The target is the bacterial nucleoid-associated protein CBD38_00230.

Target sequence: MADLKNIMAAAQRMQEGIKEAQDKLKQQRVDINVGANAVKLTMQGDYKIENLEIDASARQHPDLTKMIISAVNQGIEKVTDNQKKQILELAKDINMDDVTGGEDSSE

Starting antibody Fv, numbered sequentially along each chain: VH: EVQLVESGGGLVQPGGSLRLSCAASGFTSDILSMHWVRQAPGKGLEWVASILWDVGVGYYADSVKGRFTISADTSKNTAYLQMNSLRAEDTAVYYCARLALGPGSAYFYWGQGTLVTVSS VL: DIQMTQSPSSLSASVGDRVTITCRASQSIRRNVAWYQQKPGKAPKLLIYSATSLQSGVPSRFSGSRSGTDFTLTISSLQPEDFATYYCQQVGLILTTFGQGTKVEIK

Folding the sequences together gives this model.
């Protein structure tokens, strides 16, 4: 009934809020630096590479491909870890009483 | 009829891999989170992993981090637990559970469990 | 993160006895506690949700109470079918923690 429908709607709003927070995190950027500025990479929260810079001194480096792979992998790891951490903090702040309509006892 | 059905348990050697499935059906509310809880023979309940359903982000107990991966196929209402690098201490009944909501209430709804045995 | 310290680990009792099992949360979790009964070879069965609310179909001899971060399950008059293991749980959206369990045995 009515109480269950209200709870379902509140749960849906909570899920939408978490999803919106995730979507905003996808717009954030991280910067990765490999080889003392030999390779610089900017990655968005959706893993899109926005910028890749290769220092002139590194363009002929025999390990250039490995440095680029490292920069991409570090970017993926950092974006993933940031999202997990921030979504967990948001979820920790959610009190299930706010979703289910339960009243909290005074301390 | 409301059900959580686990499958994929069995006997596996140390270092092996196994994938558990948990299919949800008959629920009237959207899934918010799904959980794996295990119980070793003669031991208590131990939380293993959880997933936020729509965002697909998984969280793990320290004892399984790096070895286990929780995932979901939201179109099938099914959660999975990929277990790699299995050890003897991973031997347990693995329960799937979902967070269930009602008026003023939040609690786990449990499946029946599936047995995983890690032995030579 | 939240720890649930359950005591005792086991107890012996006779039919008709009053049984009390306690859990302490390491920090405030409001009323987000559930109590379960488990018999060998079976999934846990919900007894109490939201610290004090009796699940439908559970006998009224079971009750739950809360004082701050201390939570109690009480069986007012133990019956033969109540010999089982009992668990408290901190219930959250993502993270959850169980007490160590209390085995209630025949004296």
């Amino acid at each position: 009934m009515a109480d269950l429908k209200n709870i379902m709607a509140a749960a849906q709003r909570m899920q939408e809020g978490i999803k919106e927070a995730q979507d905003k995190l996808k717009q954030q950027r991280v910067d990765i630096n490999v080889g003392a500025n030999a390779v610089k990479l900017t990655m968005q929260g959706d893993y899109k590479i926005e910028n890749l810079e290769i220092d002139a001194s590194a363009r002929q480096h025999p390990d250039l491909t490995k440095m680029i792979i490292s920069a991409v992998n570090q970017g993926i790891e950092k974006v993933t870890d940031n999202q997990k951490k921030q979504i967990l903090e948001l979820a920790k702040d959610i009190n299930m009483d706010d979703v289910t309509g339960g009243e909290d006892s005074s301390e | 009829e409301v059900q959580l059905v686990e499958s994929g348990g069995g006997l596996v050697q140390p270092g092996g891999s196994l994938r558990l499935s948990c299919a949800a059906s008959g629920f009237t509310s959207d899934i918010l989170s799904m959980h794996w809880v295990r119980q070793a023979p003669g031991k208590g309940l131990e939380w293993v992993a959880s997933i936020l359903w729509d965002v697909g982000v998984g969280y793990y107990a320290d004892s399984v981090k790096g070895r286990f991966t929780i995932s979901a196929d939201t179109s099938k209402n099914t959660a999975y637990l990929q277990m790699n690098s299995l050890r003897a201490e991973d031997t347990a009944v693995y329960y799937c559970a979902r967070l269930a909501l009602g008026p003023g209430s939040a609690y786990f709804y449990w499946g029946q469990g599936t047995l995983v045995t890690v032995s030579s | 993160d939240i720890q649930m310290t359950q005591s005792p680990s086991s107890l012996s009792a006779s039919v008709g006895d009053r049984v009390t099992i306690t859990c302490r949360a390491s920090q405030s979790i409001r009323r987000n506690v559930a109590w379960y009964q488990q018999k060998p070879g079976k999934a846990p069965k919900l007894l109490i949700y939201s610290a004090t609310s009796l699940q439908s179909g559970v006998p009224s001899r079971f009750s739950g109470s809360r004082s701050g971060t201390d939570f109690t399950l009480t069986i007012s008059s133990l019956q033969p079918e109540d010999f089982a293991t009992y668990y408290c749980q901190q219930v959250g959206l993502i993270l959850t923690t169980f007490g160590q369990g209390t085995k209630v045995e025949i004296k």

All structures and binding effects described here are computed predictions, not measurements.

The first mutant combines heavy D54S and P103S with light R30K and L95W, and owing to these replacements the predicted complex weakens greatly. In the starting design, light R30 hydrogen-bonds to target N95 and forms a salt bridge with target D104. Light L95 rests against target L88, heavy P103 meets target I7, and heavy D54 grazes target Q15 and K19. The mutant cannot be placed reliably on the target, so no single change can be blamed. The starting design remains the parent sequence.

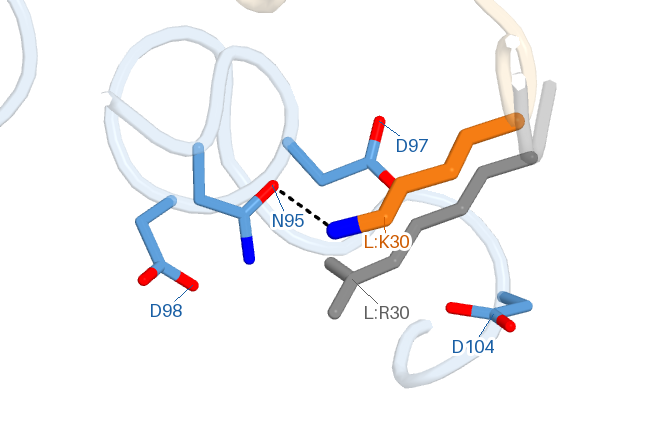
Light R30K is shown with target N95, D97, D98 and D104, with the old side chain gray, the new one orange and the target residues blue. In every panel, a dashed line is a polar contact in that particular model; the description keeps to bonds found in a majority of the models.

After heavy D54F and V57L, the modelled interface is plausibly more stable. Heavy F54 lies against target Q15, which the aspartate only brushed, and heavy 57 moves its contact from target K84 to I87. Heavy V55 also gains target K19, although hydrogen bonds from heavy I31 to target Q15 and from heavy Y59 to target L88 disappear. Larger nonpolar side chains may cover the target's helices well enough to outweigh those losses. Both replacements enter the parent sequence.

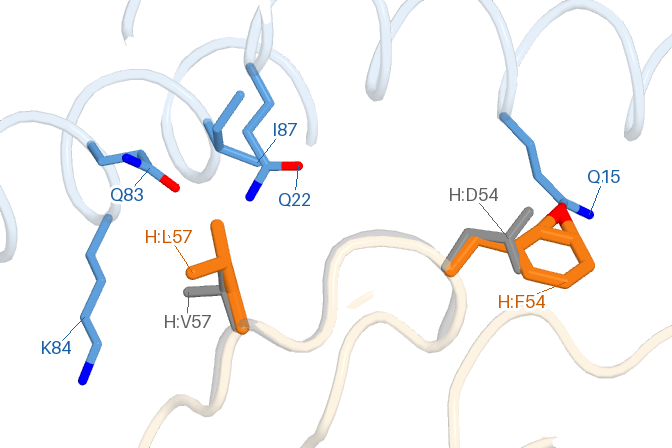
Heavy D54F and V57L are shown with target Q15, Q22, Q83, K84 and I87.

With light L93R, predicted binding deteriorates sharply. The leucine sits against target M14, whereas the arginine mutant has no dependable bound arrangement. A likely reason is that a long, charged side chain must give up water to enter a nonpolar site that offers little in return. The parent sequence keeps its leucine.

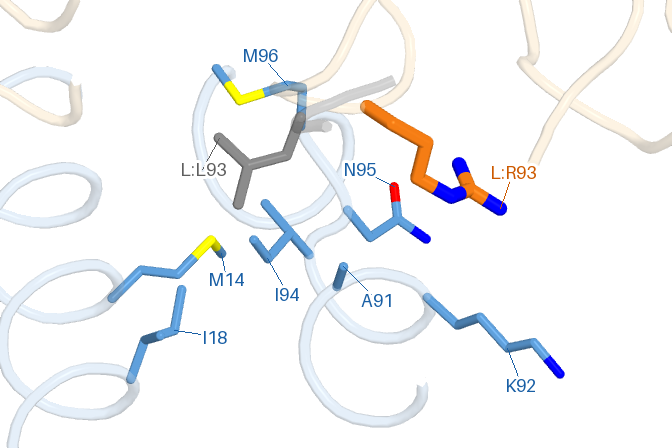
Light L93R is shown with target residues including M14, I18, A91 and M96.

If we introduce heavy G102D and light L93N, we can expect much looser binding. Heavy G102 lies at the edge of target I7 and T100, and light L93 supplies a nonpolar contact with target M14. The mutant's position on the target is uncertain. Aspartate may crowd the heavy-chain loop, and asparagine may be too polar beside methionine, but these effects cannot be separated here. Neither replacement is kept.

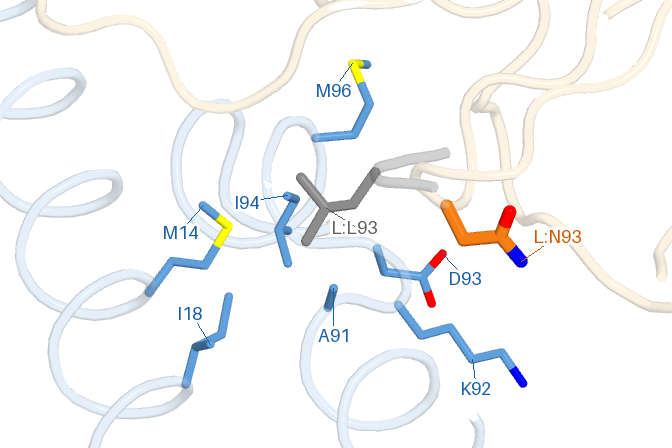
Light L93N is shown with target residues including M14, I18, A91 and I94.

The mutant carrying heavy D30E and L99M is predicted to bind about as tightly as the parent sequence. Heavy D30 has no consistent partner, and the longer glutamate only just reaches target Q15. Heavy M99 firms up a faint contact with target M96, while light R31 gains a salt bridge to target D97. These added contacts bring no clear advantage, and the parent sequence is unchanged.

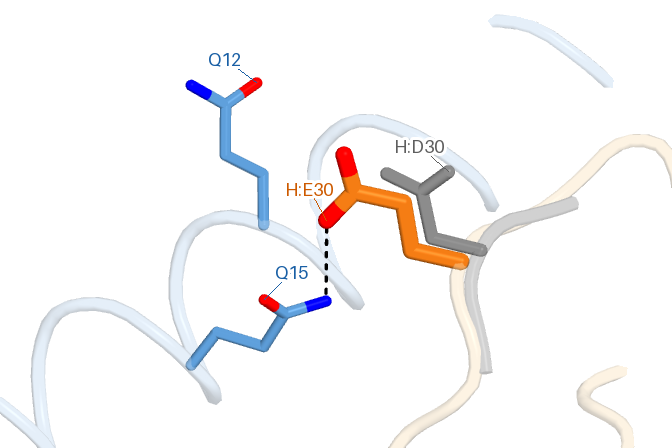
Heavy D30E is shown with target Q12 and Q15.

According to the structural model, heavy A106N decreases binding to the target. Alanine and asparagine both lie against target M96, and the backbone of heavy I31 even recovers its hydrogen bond to target Q15, so the contacts alone do not explain the decline. One possibility is that a polar amide is costly to bury beside methionine. Alanine stays.

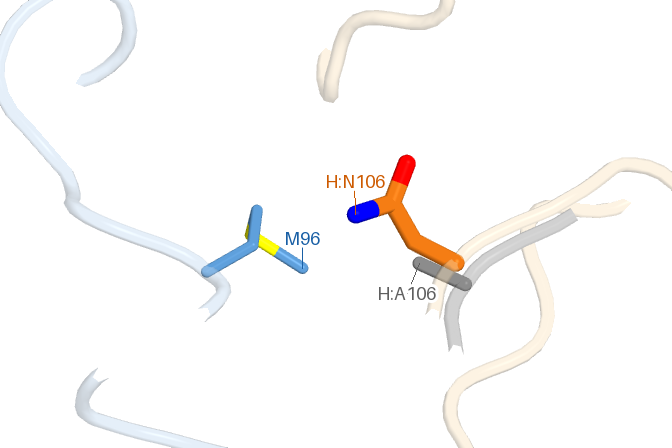
Heavy A106N is shown with target M96.

Owing to heavy S29Q, I31L, L52Y and Y59H together, the computed complex becomes far weaker. In the parent sequence, heavy S29 and I31 only skim target M8 and Q15, respectively. Heavy L52 meets target I18, and heavy Y59 lies across target K84 and L88 while hydrogen-bonding to the backbone of that lysine. The replacements at heavy 52 and 59 seem to put more at risk, but there is no trustworthy mutant complex in which to check this. All four are dropped.

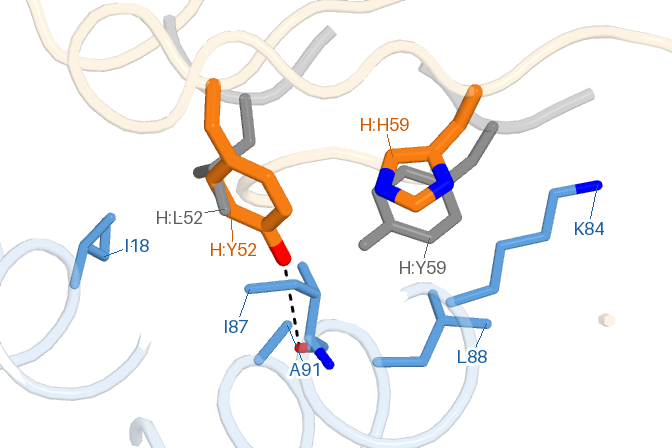
Heavy Y59H and L52Y are shown with target I18, K84, I87, L88 and A91.

After light L93F, the predicted interface is plausibly less stable. Phenylalanine keeps the leucine's contact with target M14 and also reaches target A91 and I94, so lost contacts are not the explanation. The setback is smaller than with arginine, which suggests that this site prefers a nonpolar side chain but accommodates leucine more comfortably than a rigid ring. The replacement is not carried forward.

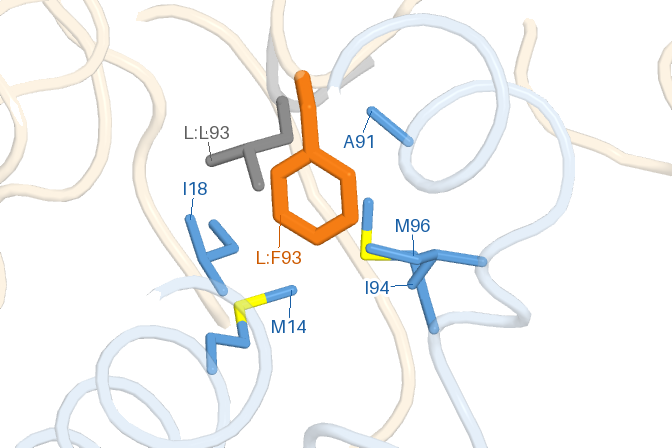
Light L93F is shown with target M14, I18, A91, I94 and M96.

With heavy P103T and G104Y, predicted binding remains comparable. Heavy P103 originally rests on target I7, while heavy G104 makes a backbone-to-backbone hydrogen bond with target T100. In the mutant, the backbone of heavy T103 bonds to target T100, and heavy Y104 only brushes target D97 and E103. The loop appears to compensate by passing its hydrogen bond to a neighbouring residue. The parent sequence stands.

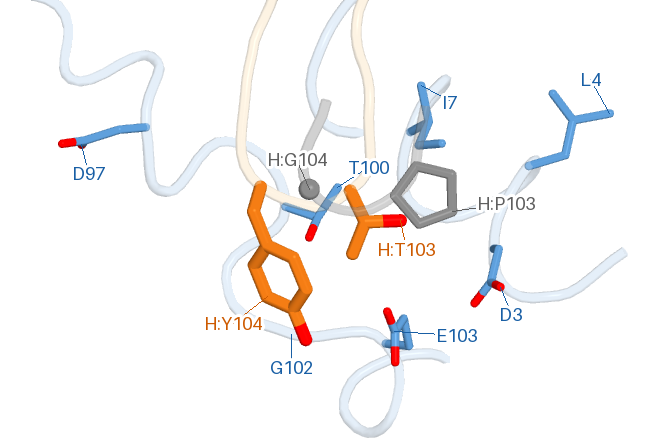
Heavy G104Y and P103T are shown with target residues including I7, D97, T100 and E103.

If we introduce heavy T28W, we see roughly steady binding in the prediction. The threonine has no lasting contact, whereas tryptophan reaches target L4 and I7 on the N-terminal helix. An aromatic ring is a reasonable partner for those hydrophobic residues, but the contact may be too peripheral to matter. Threonine is retained.

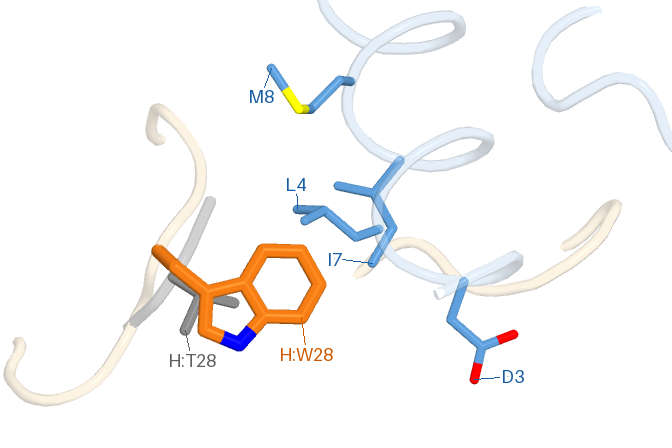
Heavy T28W is shown with target D3, L4, I7 and M8.

The heavy L52R mutant is predicted to bind far less tightly than the parent sequence. Leucine makes a hydrophobic contact with target I18, and with arginine no convincing complex emerges. Because this replacement comes alone, it shows that heavy 52 is sensitive in its own right. Both arginine and the earlier tyrosine add bulk and polarity, which probably suit this patch poorly. Leucine stays.

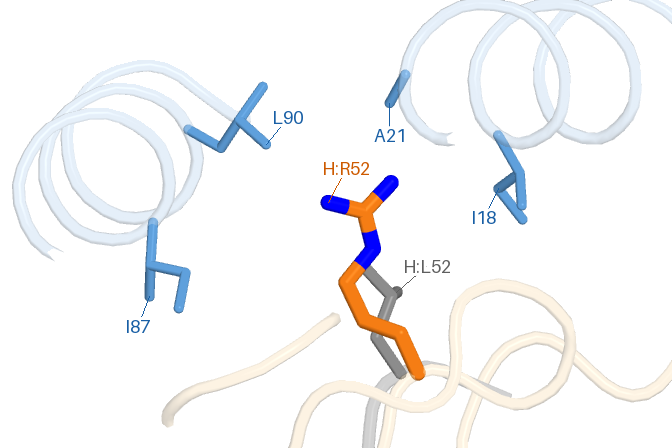
Heavy L52R is shown with target I18, A21, I87 and L90.

In the structural model, heavy L32A with light I94F greatly decreases binding. Heavy L32 normally nestles among target A11, M14 and Q15, and light I94 meets target L88 and A91. The mutant's contacts cannot be read with any assurance. Alanine could leave a gap against one helical stretch while phenylalanine crowds the other, and either might account for the result. The pair is discarded.

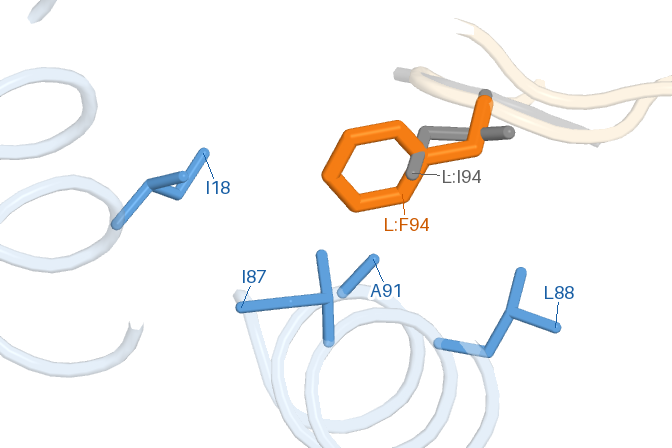
Light I94F is shown with target I18, I87, L88 and A91.

Owing to heavy S105G, the predicted complex strengthens. Serine grazes target T100, and glycine makes similarly faint contacts with target M96, D97 and V99. Elsewhere, light R31 settles against target D97, while heavy L101 loses target T100 and light L93 loses target M14. These exchanges do not obviously explain the gain. Glycine allows backbone angles that serine disfavors, so it may help the third heavy-chain binding loop fit the target's loop. The replacement joins the parent sequence.

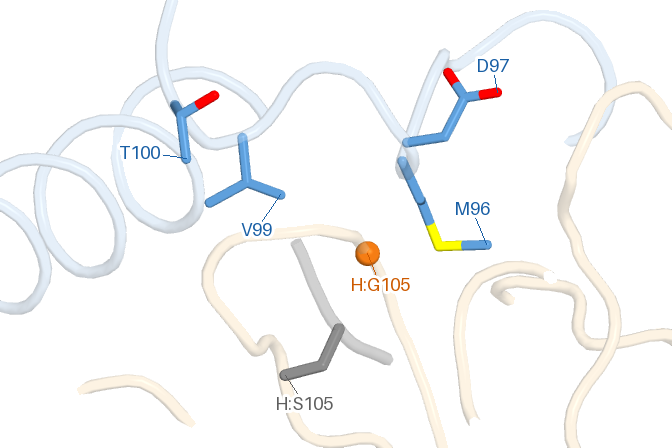
Heavy S105G is shown with target M96, D97, V99 and T100.

After heavy I31T and F54D with light N32S and I94L, the modelled interface is plausibly much less stable. The antibody shifts on the target. Heavy 31 loses its backbone hydrogen bond to target Q15, and heavy D54 only skims that glutamine, whereas phenylalanine covered both it and target I18. Heavy L32 also leaves target A11 and M14, and heavy L52 trades target I18 for A91.

There are gains too: light S32 hydrogen-bonds to target N95 and D97, and light L94 adds target K92 to the isoleucine's contacts. They apparently cannot make up for the disturbed fit along target A11 to I18. None of the four replacements is kept.

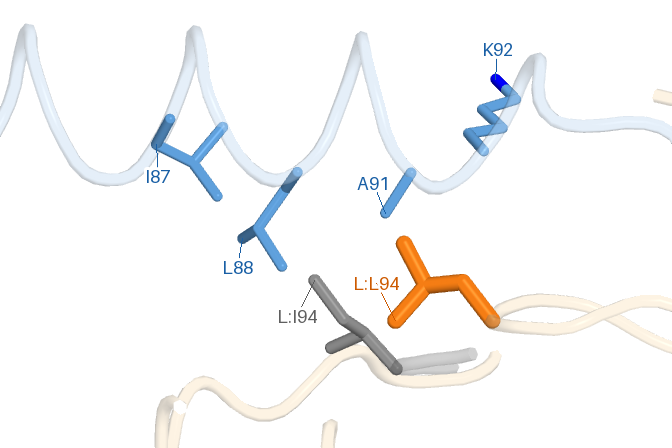
Light I94L is shown with target I87, L88, A91 and K92.

With heavy Y59F, L101I and A106P plus light R31I, computed binding deteriorates severely. Phenylalanine lacks the hydroxyl through which heavy Y59 bonds to the backbone of target K84. Isoleucine changes the shape of heavy 101 where it meets target I7, A11 and M14, proline constrains the loop beside target M96, and light 31 loses its positive charge next to target D97. Any of these could contribute, but the mutant's binding geometry is unresolved. The parent sequence is retained.

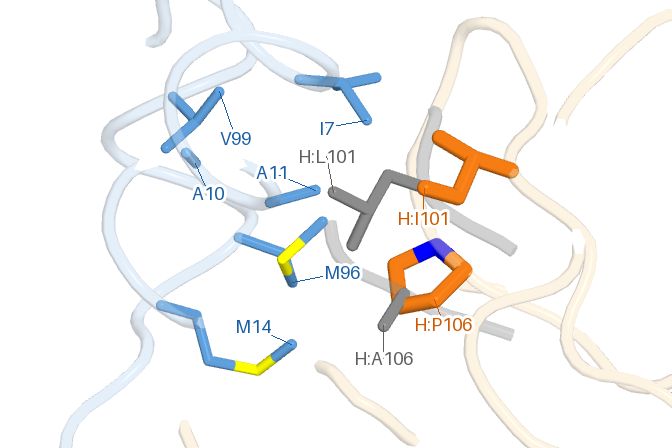
Heavy L101I and A106P are shown with target I7, A10, A11, M14, M96 and V99.

If we introduce heavy D30V, V55N and L57F with light N32S, we see tighter predicted binding. Heavy V30 sits against target A11, which the aspartate scarcely reached. Heavy N55 exchanges the valine's contacts with target I18, K19 and Q22 for a hydrogen bond to that glutamine. Heavy F57 keeps the leucine's partners, target Q83 and I87, and adds target Q22 and K84. Light 32 remains marginal.

Nearby, heavy S29 gains target M8 and heavy G104 forms a backbone hydrogen bond with target D98. Heavy G58 loses its bond to target K84, heavy L101 leaves target I7, and light R30 loses a salt bridge to target D97. A ring spanning both helical stretches and a nonpolar partner for target A11 may both help, but the credit belongs to the set. All four replacements enter the parent sequence.

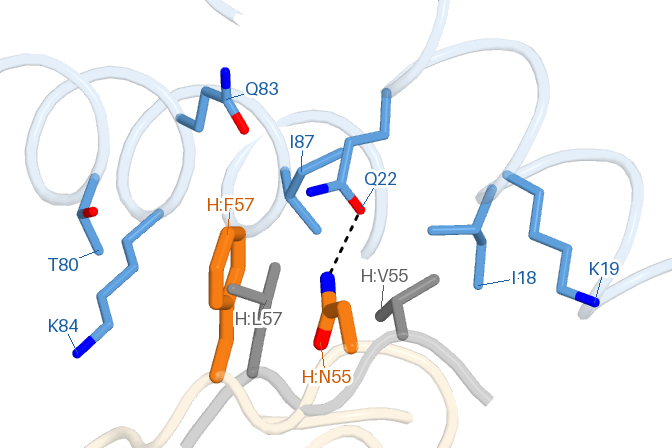
Heavy L57F and V55N are shown with target residues including I18, Q22, Q83, K84 and I87.

The heavy N55T mutant is expected to bind about as tightly as the parent sequence. Threonine rests against target Q22 instead of hydrogen-bonding to it, and heavy F57 loses touch with that residue. Meanwhile, heavy G58 regains its backbone bond to target K84 and light L93 meets target M96. The asparagine's hydrogen bond thus seems replaceable, but with no clear gain the parent sequence stays as it is.

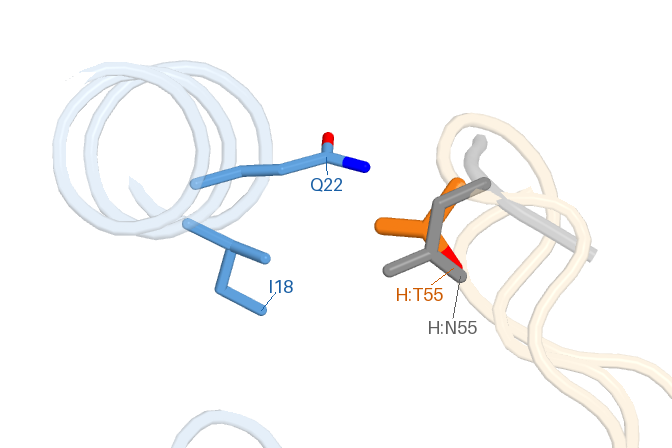
Heavy N55T is shown with target I18 and Q22.

According to the structural model, heavy L32F with heavy F57L greatly decreases binding. Heavy F32 contacts target A11, M14 and Q15 just as leucine does, but heavy S29, V30 and F54 lose target M8, A11 and Q15, respectively. Heavy L57 keeps target Q83 and K84 while giving up target Q22 and I87. New contacts with target I7, K84 and M96 do not compensate. The ring at heavy 32 may push its neighbours off the helix while the smaller residue at heavy 57 covers less surface. Neither replacement is adopted.

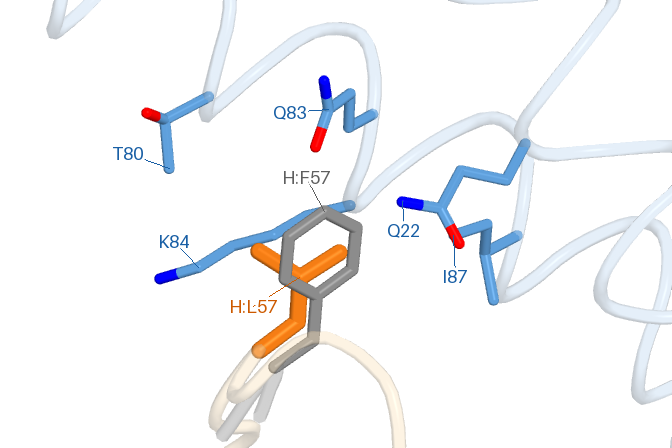
Heavy F57L is shown with target Q22, T80, Q83, K84 and I87.

The best design overall differs from the start by heavy D30V, D54F, V55N, V57F and S105G and light N32S. It is predicted to bind far better than the starting antibody, and its interface is modelled with confidence.

Final sequence: VH: EVQLVESGGGLVQPGGSLRLSCAASGFTSVILSMHWVRQAPGKGLEWVASILWFNGFGYYADSVKGRFTISADTSKNTAYLQMNSLRAEDTAVYYCARLALGPGGAYFYWGQGTLVTVSS VL: DIQMTQSPSSLSASVGDRVTITCRASQSIRRSVAWYQQKPGKAPKLLIYSATSLQSGVPSRFSGSRSGTDFTLTISSLQPEDFATYYCQQVGLILTTFGQGTKVEIK

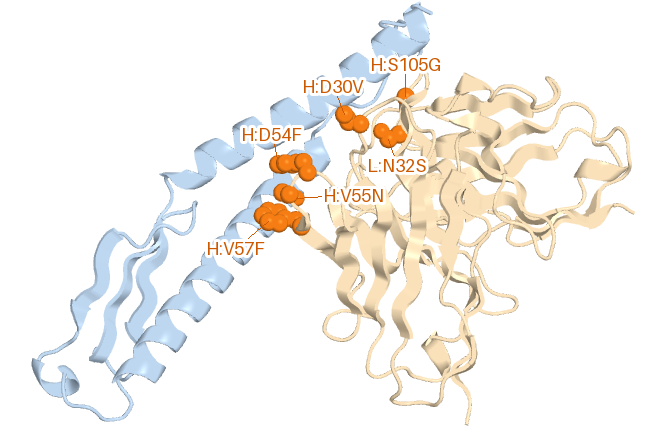
The whole final complex is shown with the target pale blue, the binder pale orange and the side chains that differ from the start as orange spheres.

The predictions favor a binder that lays well-fitted nonpolar side chains along the target's helices. Heavy V30, L32, L52, F54 and L101 cover the face from target A11 to Q22. Heavy F57 bridges to the stretch from target Q83 to A91, where heavy Y59 and light I94 and L95 gather around target L88. Aromatic rings at heavy 54 and 57 and valine at heavy 30 accompany improvements, though none is tested alone, and heavy 55 accepts either asparagine or threonine beside target Q22.

Along the target's loop from N95 to T100, the predictions favor small residues, with glycine at heavy 105 and alanine at heavy 106. Heavy P103 and G104 supply backbone hydrogen bonds there, and light R31 offers a positive charge to target D98. The replacements to avoid are arginine at heavy 52 or light 93, phenylalanine at light 93, asparagine at heavy 106 and, on the evidence of combined mutants, a much smaller or larger residue at heavy 32. Extra contacts at the rim bring little predicted benefit, so the fit of the hydrophobic centre comes first.